Designing a minibinder for a DUF4145 domain-containing protein from Bacteroidota

Target sequence: MNFCPTCNSVVETKIIFTYTAEREMNDEMFGNTTEISLSKCLKCQNPFLKQNHYQIVEGEFYPNSEIQFFPNTENIAIKNCPKIVFNPYKEALKCYRAHAYDACVIMCRKGIEAICMDKGEIKGNLATKLKNLNSKGILENTLYSWANELRLIGNDGAHSHDQIVDQQDAKEAIDFFDALITYLYHLVNQYEELIKRRKK

Starting binder: MKIKLSKESKELVKQTVKYKKEKGKDVTEEQLIEQFAEIAEAFGIDVSEYKPGSPLDQALNKFLSGIKKNDIELILEAIEIFIELQNQ

Backbone model:
């Protein structure tokens, strides 16, 4: 079952072809494997290309990670945000996929600073920029709290070997960064267009 | 990333960008080439060896045509080229 953006729904897919791109066995029962699969949507025939990484434990395959090469599932807000925001977002995703979780969070923080700069806060540290956007009403209180939490996660990752940024921390940072982009660059615009239409 | 494309491949990339723009999707030529490179590298292919007219150039043609036409057989043909290159 996969989300098909052409059908705009979760659909059944059929695997057409599978390729083992990499396989490393520590012994007969333990190892890792990377598989690339080509499949198609059973509703509209849209092709899917994915890479899946598995751990092999006692002869059993356990999913570890997945990359979908196409169809691209990036949301419309990502495509509509400025390059200075989009570039750190892409870098954060690359770091996450490479298991570089500290770097991932640092890229998310860089992205938040780029958002502040795009919204007119160019001087000062990130904490000051976020506070000023909140005072201007650009970041309402909930979003300000979220952005400030992401800023603090990045500080912790740079500061102590006893406080390791793990996969969950990095995932939360990416999800929050994504939500912030969606709100500021998509939902606000959609709301403004709705209001314009209603005020005829 | 800079890859020297054949004339045929350059034209196909331009047509694909135009096609996607007509479908309301804003993609650049560079993004299409980067996507191809990421996929080739997942198959273990070193895209720095890309030459105009090479098997890798032919794979790009089949890949883009397959995506544009929703033709899974063309995409499979491109993958088969990657596998052949990996097995050299």
């Amino acid at each position: 079952m996969n989300f098909c953006p052409t059908c705009n729904s979760v659909v059944e897919t059929k695997i057409i072809f599978t390729y083992t791109a990499e396989r490393e066995m520590n012994d007969e029962m333990f190892g890792n494997t990377t598989e690339i699969s080509l499949s198609k949507c059973l509703k509209c025939q849209n092709p899917f290309l994915k890479q899946n990484h598995y751990q092999i434990v006692e002869g059993e395959f356990y999913p570890n990670s997945e990359i979908q090469f196409f169809p691209n599932t990036e949301n419309i807000a990502i495509k509509n945000c400025p390059k200075i925001v989009f570039n750190p977002y892409k870098e954060a995703l690359k770091c996450y996929r490479a298991h570089a979780y500290d770097a991932c969070v640092i890229m998310c923080r860089k992205g938040i600073e780029a958002i502040c700069m795009d919204k007119g806060e160019i001087k000062g540290n990130l904490a000051t920029k976020l506070k000023n956007l909140n005072s201007k009403g650009i970041l309402e209180n909930t979003l300000y709290s979220w952005a400030n939490e992401l800023r603090l996660i990045g500080n912790d990752g740079a500061h102590s070997h006893d406080q390791i940024v793990d996969q969950q921390d990095a995932k939360e940072a990416i999800d929050f960064f994504d939500a912030l982009i969606t709100y500021l660059y998509h939902l606000v615009n959609q709301y403004e267009e709705l209001i314009k239409r209603r005020k005829k | 990333m800079k890859i020297k494309l054949s004339k045929e491949s350059k034209e196909l990339v331009k047509q694909t960008v135009k096609y996607k723009k007509e479908k309301g999707k804003d993609v650049t030529e560079e993004q299409l080439i980067e996507q191809f490179a990421e996929i080739a590298e997942a198959f273990g292919i070193d895209v720095s060896e890309y030459k105009p007219g090479s098997p890798l150039d032919q794979a790009l043609n089949k890949f883009l045509s397959g995506i544009k036409k929703n033709d899974i057989e063309l995409i499979l043909e491109a993958i088969e080229i990657f596998i052949e290159l990996q097995n050299q």

Every structure and effect on binding described here comes from computational prediction, not from measurement.

1. Binder loop residue N70 hydrogen-bonds to the backbone of target C44. What does N70T do to the starting design, the first parent?

Result: Predicted affinity decreases sharply, and the variant cannot be placed reliably on the target. Threonine's short, branched side chain may suit this loop poorly.

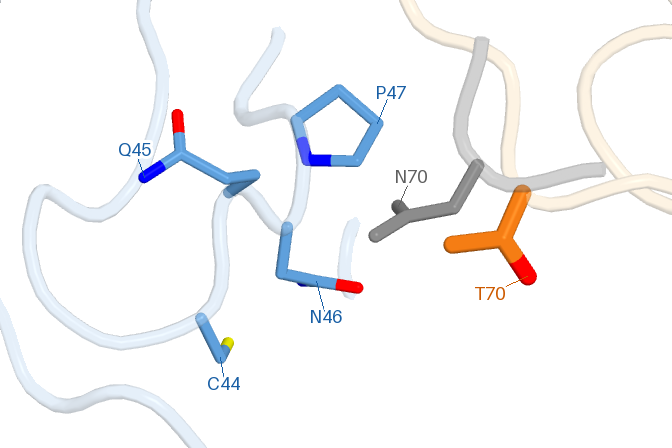
N70T beside target C44, Q45, N46 and P47, with the old side chain gray, the new one orange and target residues blue. Only one of the repeated predictions is pictured each time, with dashes for its possible hydrogen bonds; the description keeps to bonds found in a majority of the models.

2. In binder helix 4, I75 rests on target L38, P47 and F70, and L76 on target F17 and L38. How does N70D/I75P/L76K, which also alters the loop, fare?

Result: It is predicted to be highly damaging, leaving the binding mode uncertain. Proline may distort the helix, and lysine brings charge to a nonpolar patch.

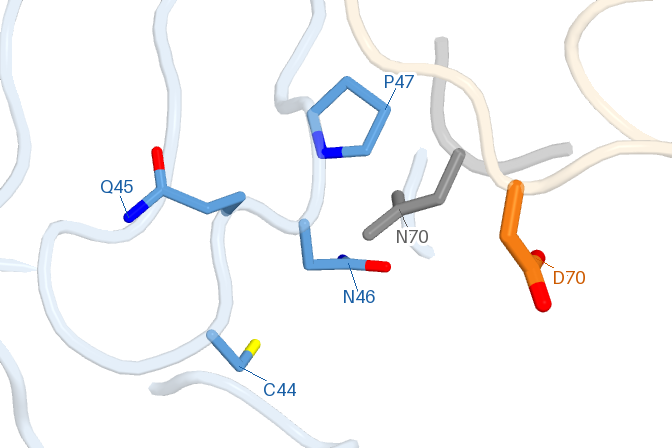
N70D near target C44, Q45, N46 and P47.

3. E38, in binder helix 2, only grazes target F69. Does removing its charge with E38Q matter?

Result: The change is expected to enhance affinity, and this variant becomes the parent. Q38 lightly touches target F69, L93 and R97. Binder Q31 gains a hydrogen bond to the target's I78 backbone and contact with K79, while binder E34 meets target K90. The benefit may come from helix 2 settling differently.

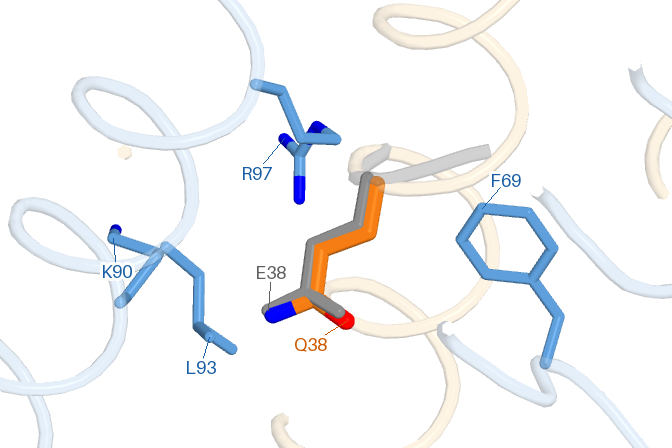
E38Q with target F69, K90, L93 and R97.

4. Binder E34, in helix 2, lies against target F86 and K90. In helix 4, I75 covers target L38, P47 and F70, and I79 covers F17 and L38. What follows from E34V/I75V/I79V?

Result: Computed binding goes down steeply, with no dependable placement. Valines may underfill the hydrophobic contact, and they favor helices less.

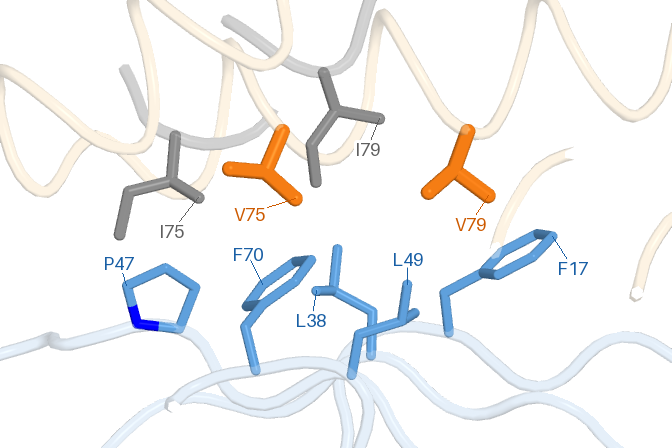
I75V and I79V with target F17, L38, P47, L49 and F70.

5. Binder loop residue K25 brushes target K79, I79 sits on target F17 and L38, and its neighbor E80 has no lasting contact. How does K25V/I79L/E80K compare?

Result: It is superior by the score and becomes the parent. L79 contacts target L38 and L49, while V25 and K80 have no steady partners. Leucine may fit better, or removing K25 may ease repulsion from target K79. The gain comes despite losing the hydrogen bonds from binder Q31 and N70 and a salt bridge between binder E41 and target R97.

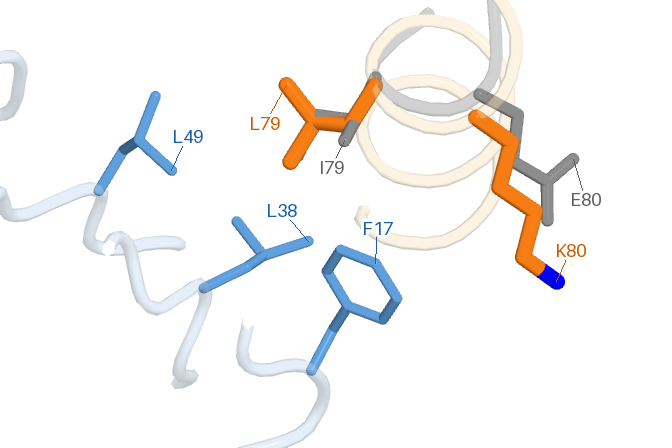
I79L and E80K with target F17, L38 and L49.

6. Along binder helix 2, E30 and E34 form salt bridges with target K83 and K90, and F43 lies on target Y19 and I36. What happens with E30K/E34F/F43R?

Result: Predicted affinity decreases. K30 and F34 make no stable contact, while R43 retains target Y19 and hydrogen-bonds to the T20 backbone. The binder shifts, and its I39, A42 and F63 lose contacts with target F69 or F70. New polar contacts apparently cannot replace the lost packing and salt bridges.

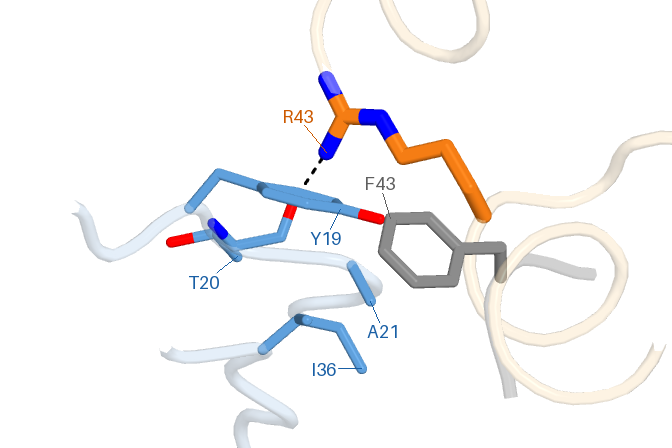
F43R with target Y19, T20, A21 and I36.

7. Binder loop residue T28 has no steady partner, E30 pairs with target K83, and L76 meets target F17 and L38. What is the effect of T28E/E30Y/L76W?

Result: The variant is far inferior by the score, and its position is unresolved. Tryptophan may crowd the target's strands, and tyrosine cannot keep the salt bridge.

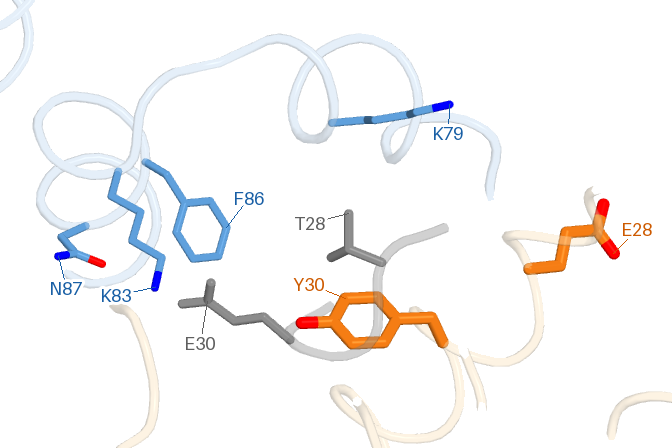
E30Y and T28E near target K79, K83, F86 and N87.

8. Binder N70 now skims target residues C44 to P47. In helix 4, L76 contacts target F17 and L38, and I83 contacts F17 and Y19. Where does N70K/L76H/I83N lead?

Result: It is expected to reduce affinity greatly. The binder moves: K70 pairs with target E22, H76 lands on F69, and N83 on F70. Making two hydrophobic positions polar probably undermines the original seating.

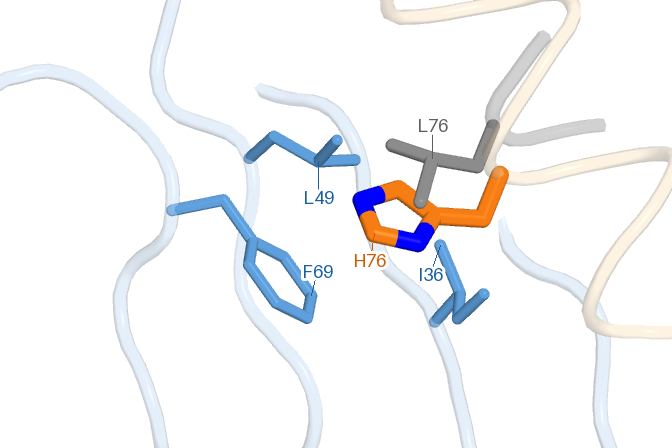
L76H with target I36, L49 and F69.

9. In binder helix 2, Q35 hydrogen-bonds to the target's F69 backbone and touches F70, while E41 pairs with target K94. L76 still covers target F17 and L38. What comes of Q35L/E41R/L76G?

Result: Computed binding goes down, and the binder shifts. L35 lies against target F69 and F70, R41 has no steady partner, and G76 scarcely reaches L38. The missing leucine side chain and lost salt bridge are both plausible causes.

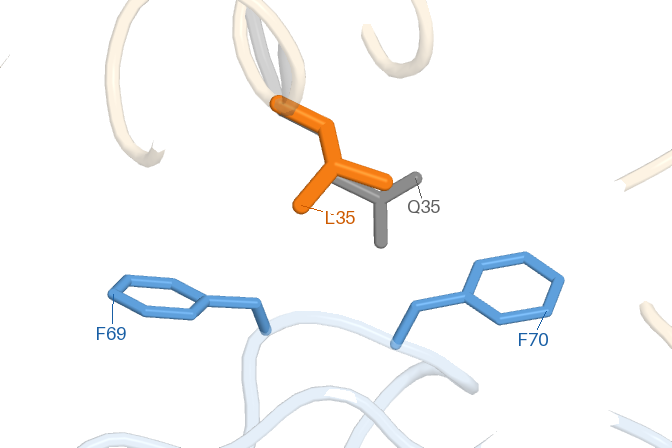
Q35L with target F69 and F70.

10. Binder Q38 is in light contact with target F69 and R97, as N70 is with C44 to P47. I72, early in helix 4, nestles among target I16, L38, K40 and P47. How does Q38K/N70D/I72L perform?

Result: Predicted affinity decreases greatly, and no trustworthy arrangement emerges. Leucine's different branching may fit poorly, though two charges also arrive with it.

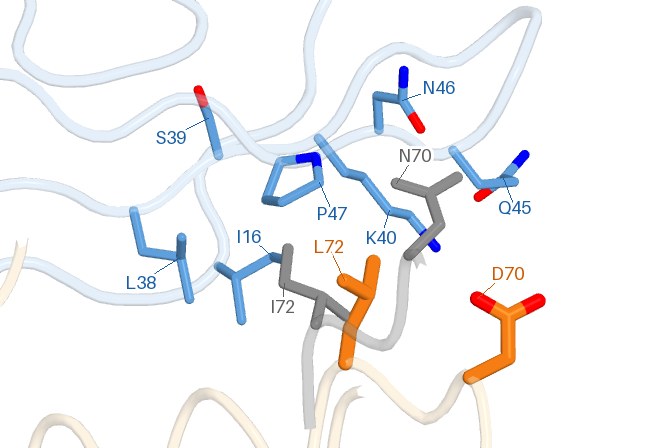
I72L and N70D with target I16, L38, S39, K40, Q45, N46 and P47.

11. F63, in binder helix 3, leans on target F70, and L79 on target L38 and L49. What about F63L/N70D/L79Q, which again alters the loop beside target N46?

Result: The combination is predicted to be severely damaging, with the docking left in doubt. It removes an aromatic ring and puts a polar group against leucines, both likely costs.

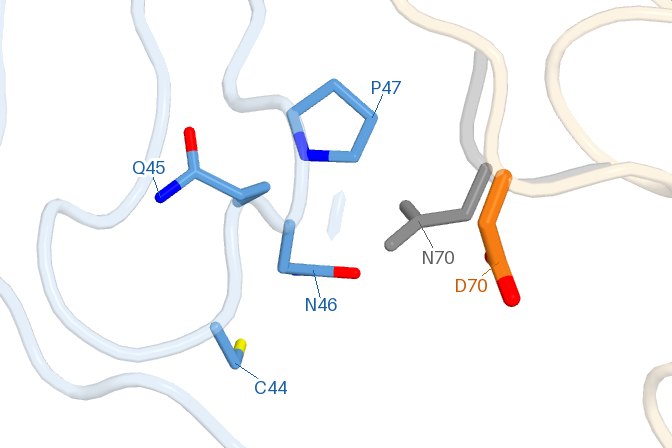
N70D beside target C44, Q45, N46 and P47.

12. Binder Q35 engages target F69 and F70, F43 covers target Y19 and I36, and L76 covers F17 and L38. What does Q35E/F43E/L76F bring?

Result: Computed binding goes down heavily, and the complex is poorly defined. Glutamates probably suit these aromatic surfaces badly, and phenylalanine may be too bulky at 76.

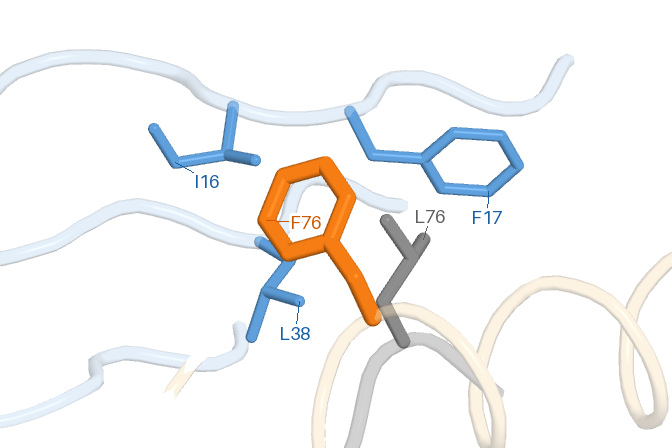
L76F with target I16, F17 and L38.

13. Binder Q86, late in helix 4, just reaches target Y19, while Q38 and N70 have only their glancing contacts. How does Q38K/N70D/Q86L turn out?

Result: It is predicted to be tolerated, with about equal affinity, so the parent stays. L86 settles on target Y19, K38 and D70 remain peripheral, and binder E30 and E34 lose contacts. This points to I72L as the problem in variant 10, unless Q86L compensates here.

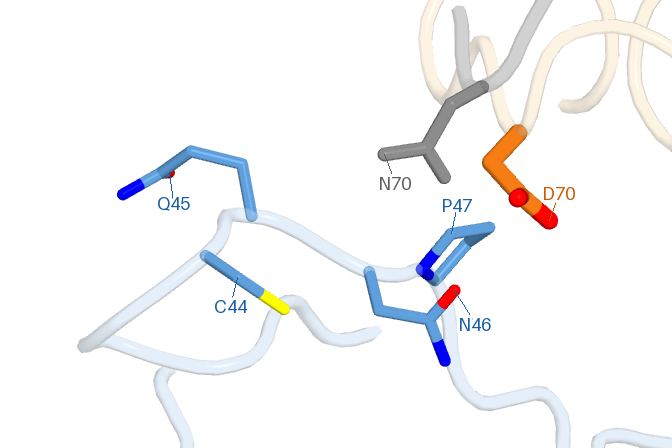
N70D with target C44, Q45, N46 and P47.

14. In binder helix 2, I39 touches target L49, F69 and F70. In helix 4, I72 contacts target I16, L38, K40 and P47, while A78 has no steady partner. What does I39V/I72P/A78M do?

Result: It is predicted to be advantageous and becomes the parent. V39 keeps target L49 and F69, P72 meets I16, K40 and Q45, and M78 grazes L49. Binder V25 gains target P5 and T6, although the E30 salt bridge and Q35 hydrogen bond disappear. Proline often suits a helix's first turn, which may help here.

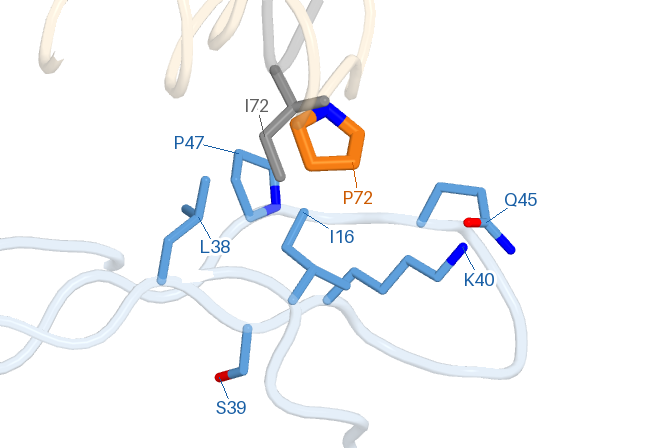
I72P with target I16, L38, S39, K40, Q45 and P47.

15. With binder P72 against target I16, K40 and Q45, what does P72M do alone?

Result: Predicted affinity decreases, so proline stays. M72 contacts target L38, K40 and P47 but gives up I16 and Q45, and binder N70 loses its packing on target N46. Proline's compact, rigid ring probably positions this corner better.

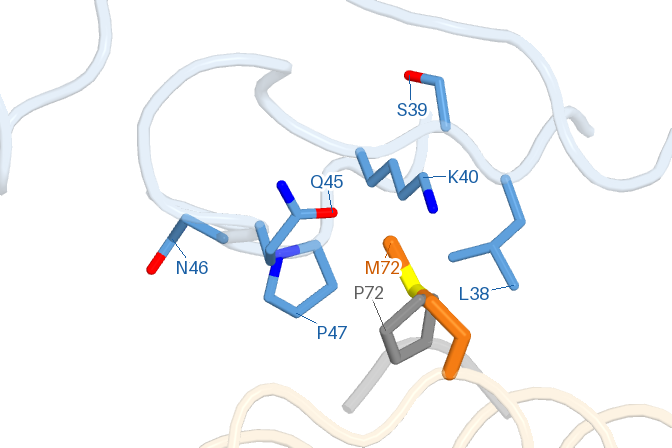
P72M with target L38, S39, K40, Q45, N46 and P47.

The best design is variant 14, carrying K25V/E38Q/I39V/I72P/A78M/I79L/E80K. It is far superior to the start by the score, with a confidently modelled interface.

Final binder: MKIKLSKESKELVKQTVKYKKEKGVDVTEEQLIEQFAQVAEAFGIDVSEYKPGSPLDQALNKFLSGIKKNDPELILEMLKIFIELQNQ

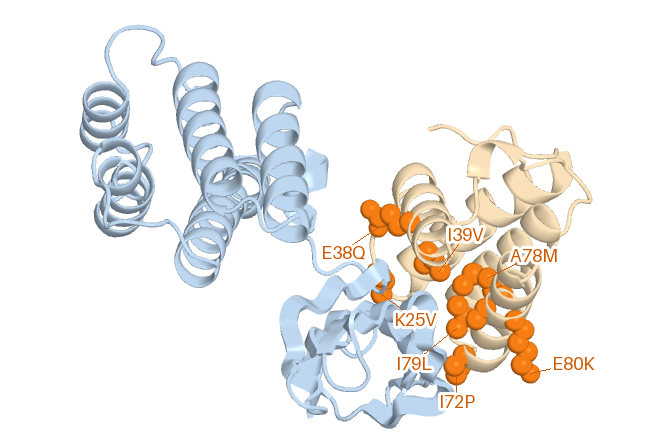
The final complex, with the target pale blue, the binder pale orange and side chains that differ from the start as orange spheres.

The predictions favor hydrophobic coverage of the target's strands. Binder I75, L76, L79 and I83 cover target F17, Y19, L38, P47 and L49, with F43 on Y19 and I36. Binder Q35, Q38, V39, A42, F63 and I67 surround target F69 and F70.

Single changes support glutamine over glutamate at binder position 38, proline over methionine at 72 and, in the starting design, asparagine over threonine at 70. Individual salt bridges and hydrogen bonds appear more expendable than the hydrophobic packing. The predictions argue against polar or charged replacements at 43, 76, 79 and 83, against shrinking I75 or making it proline, and against glycine or large rings at 76, although these were only tested alongside other changes.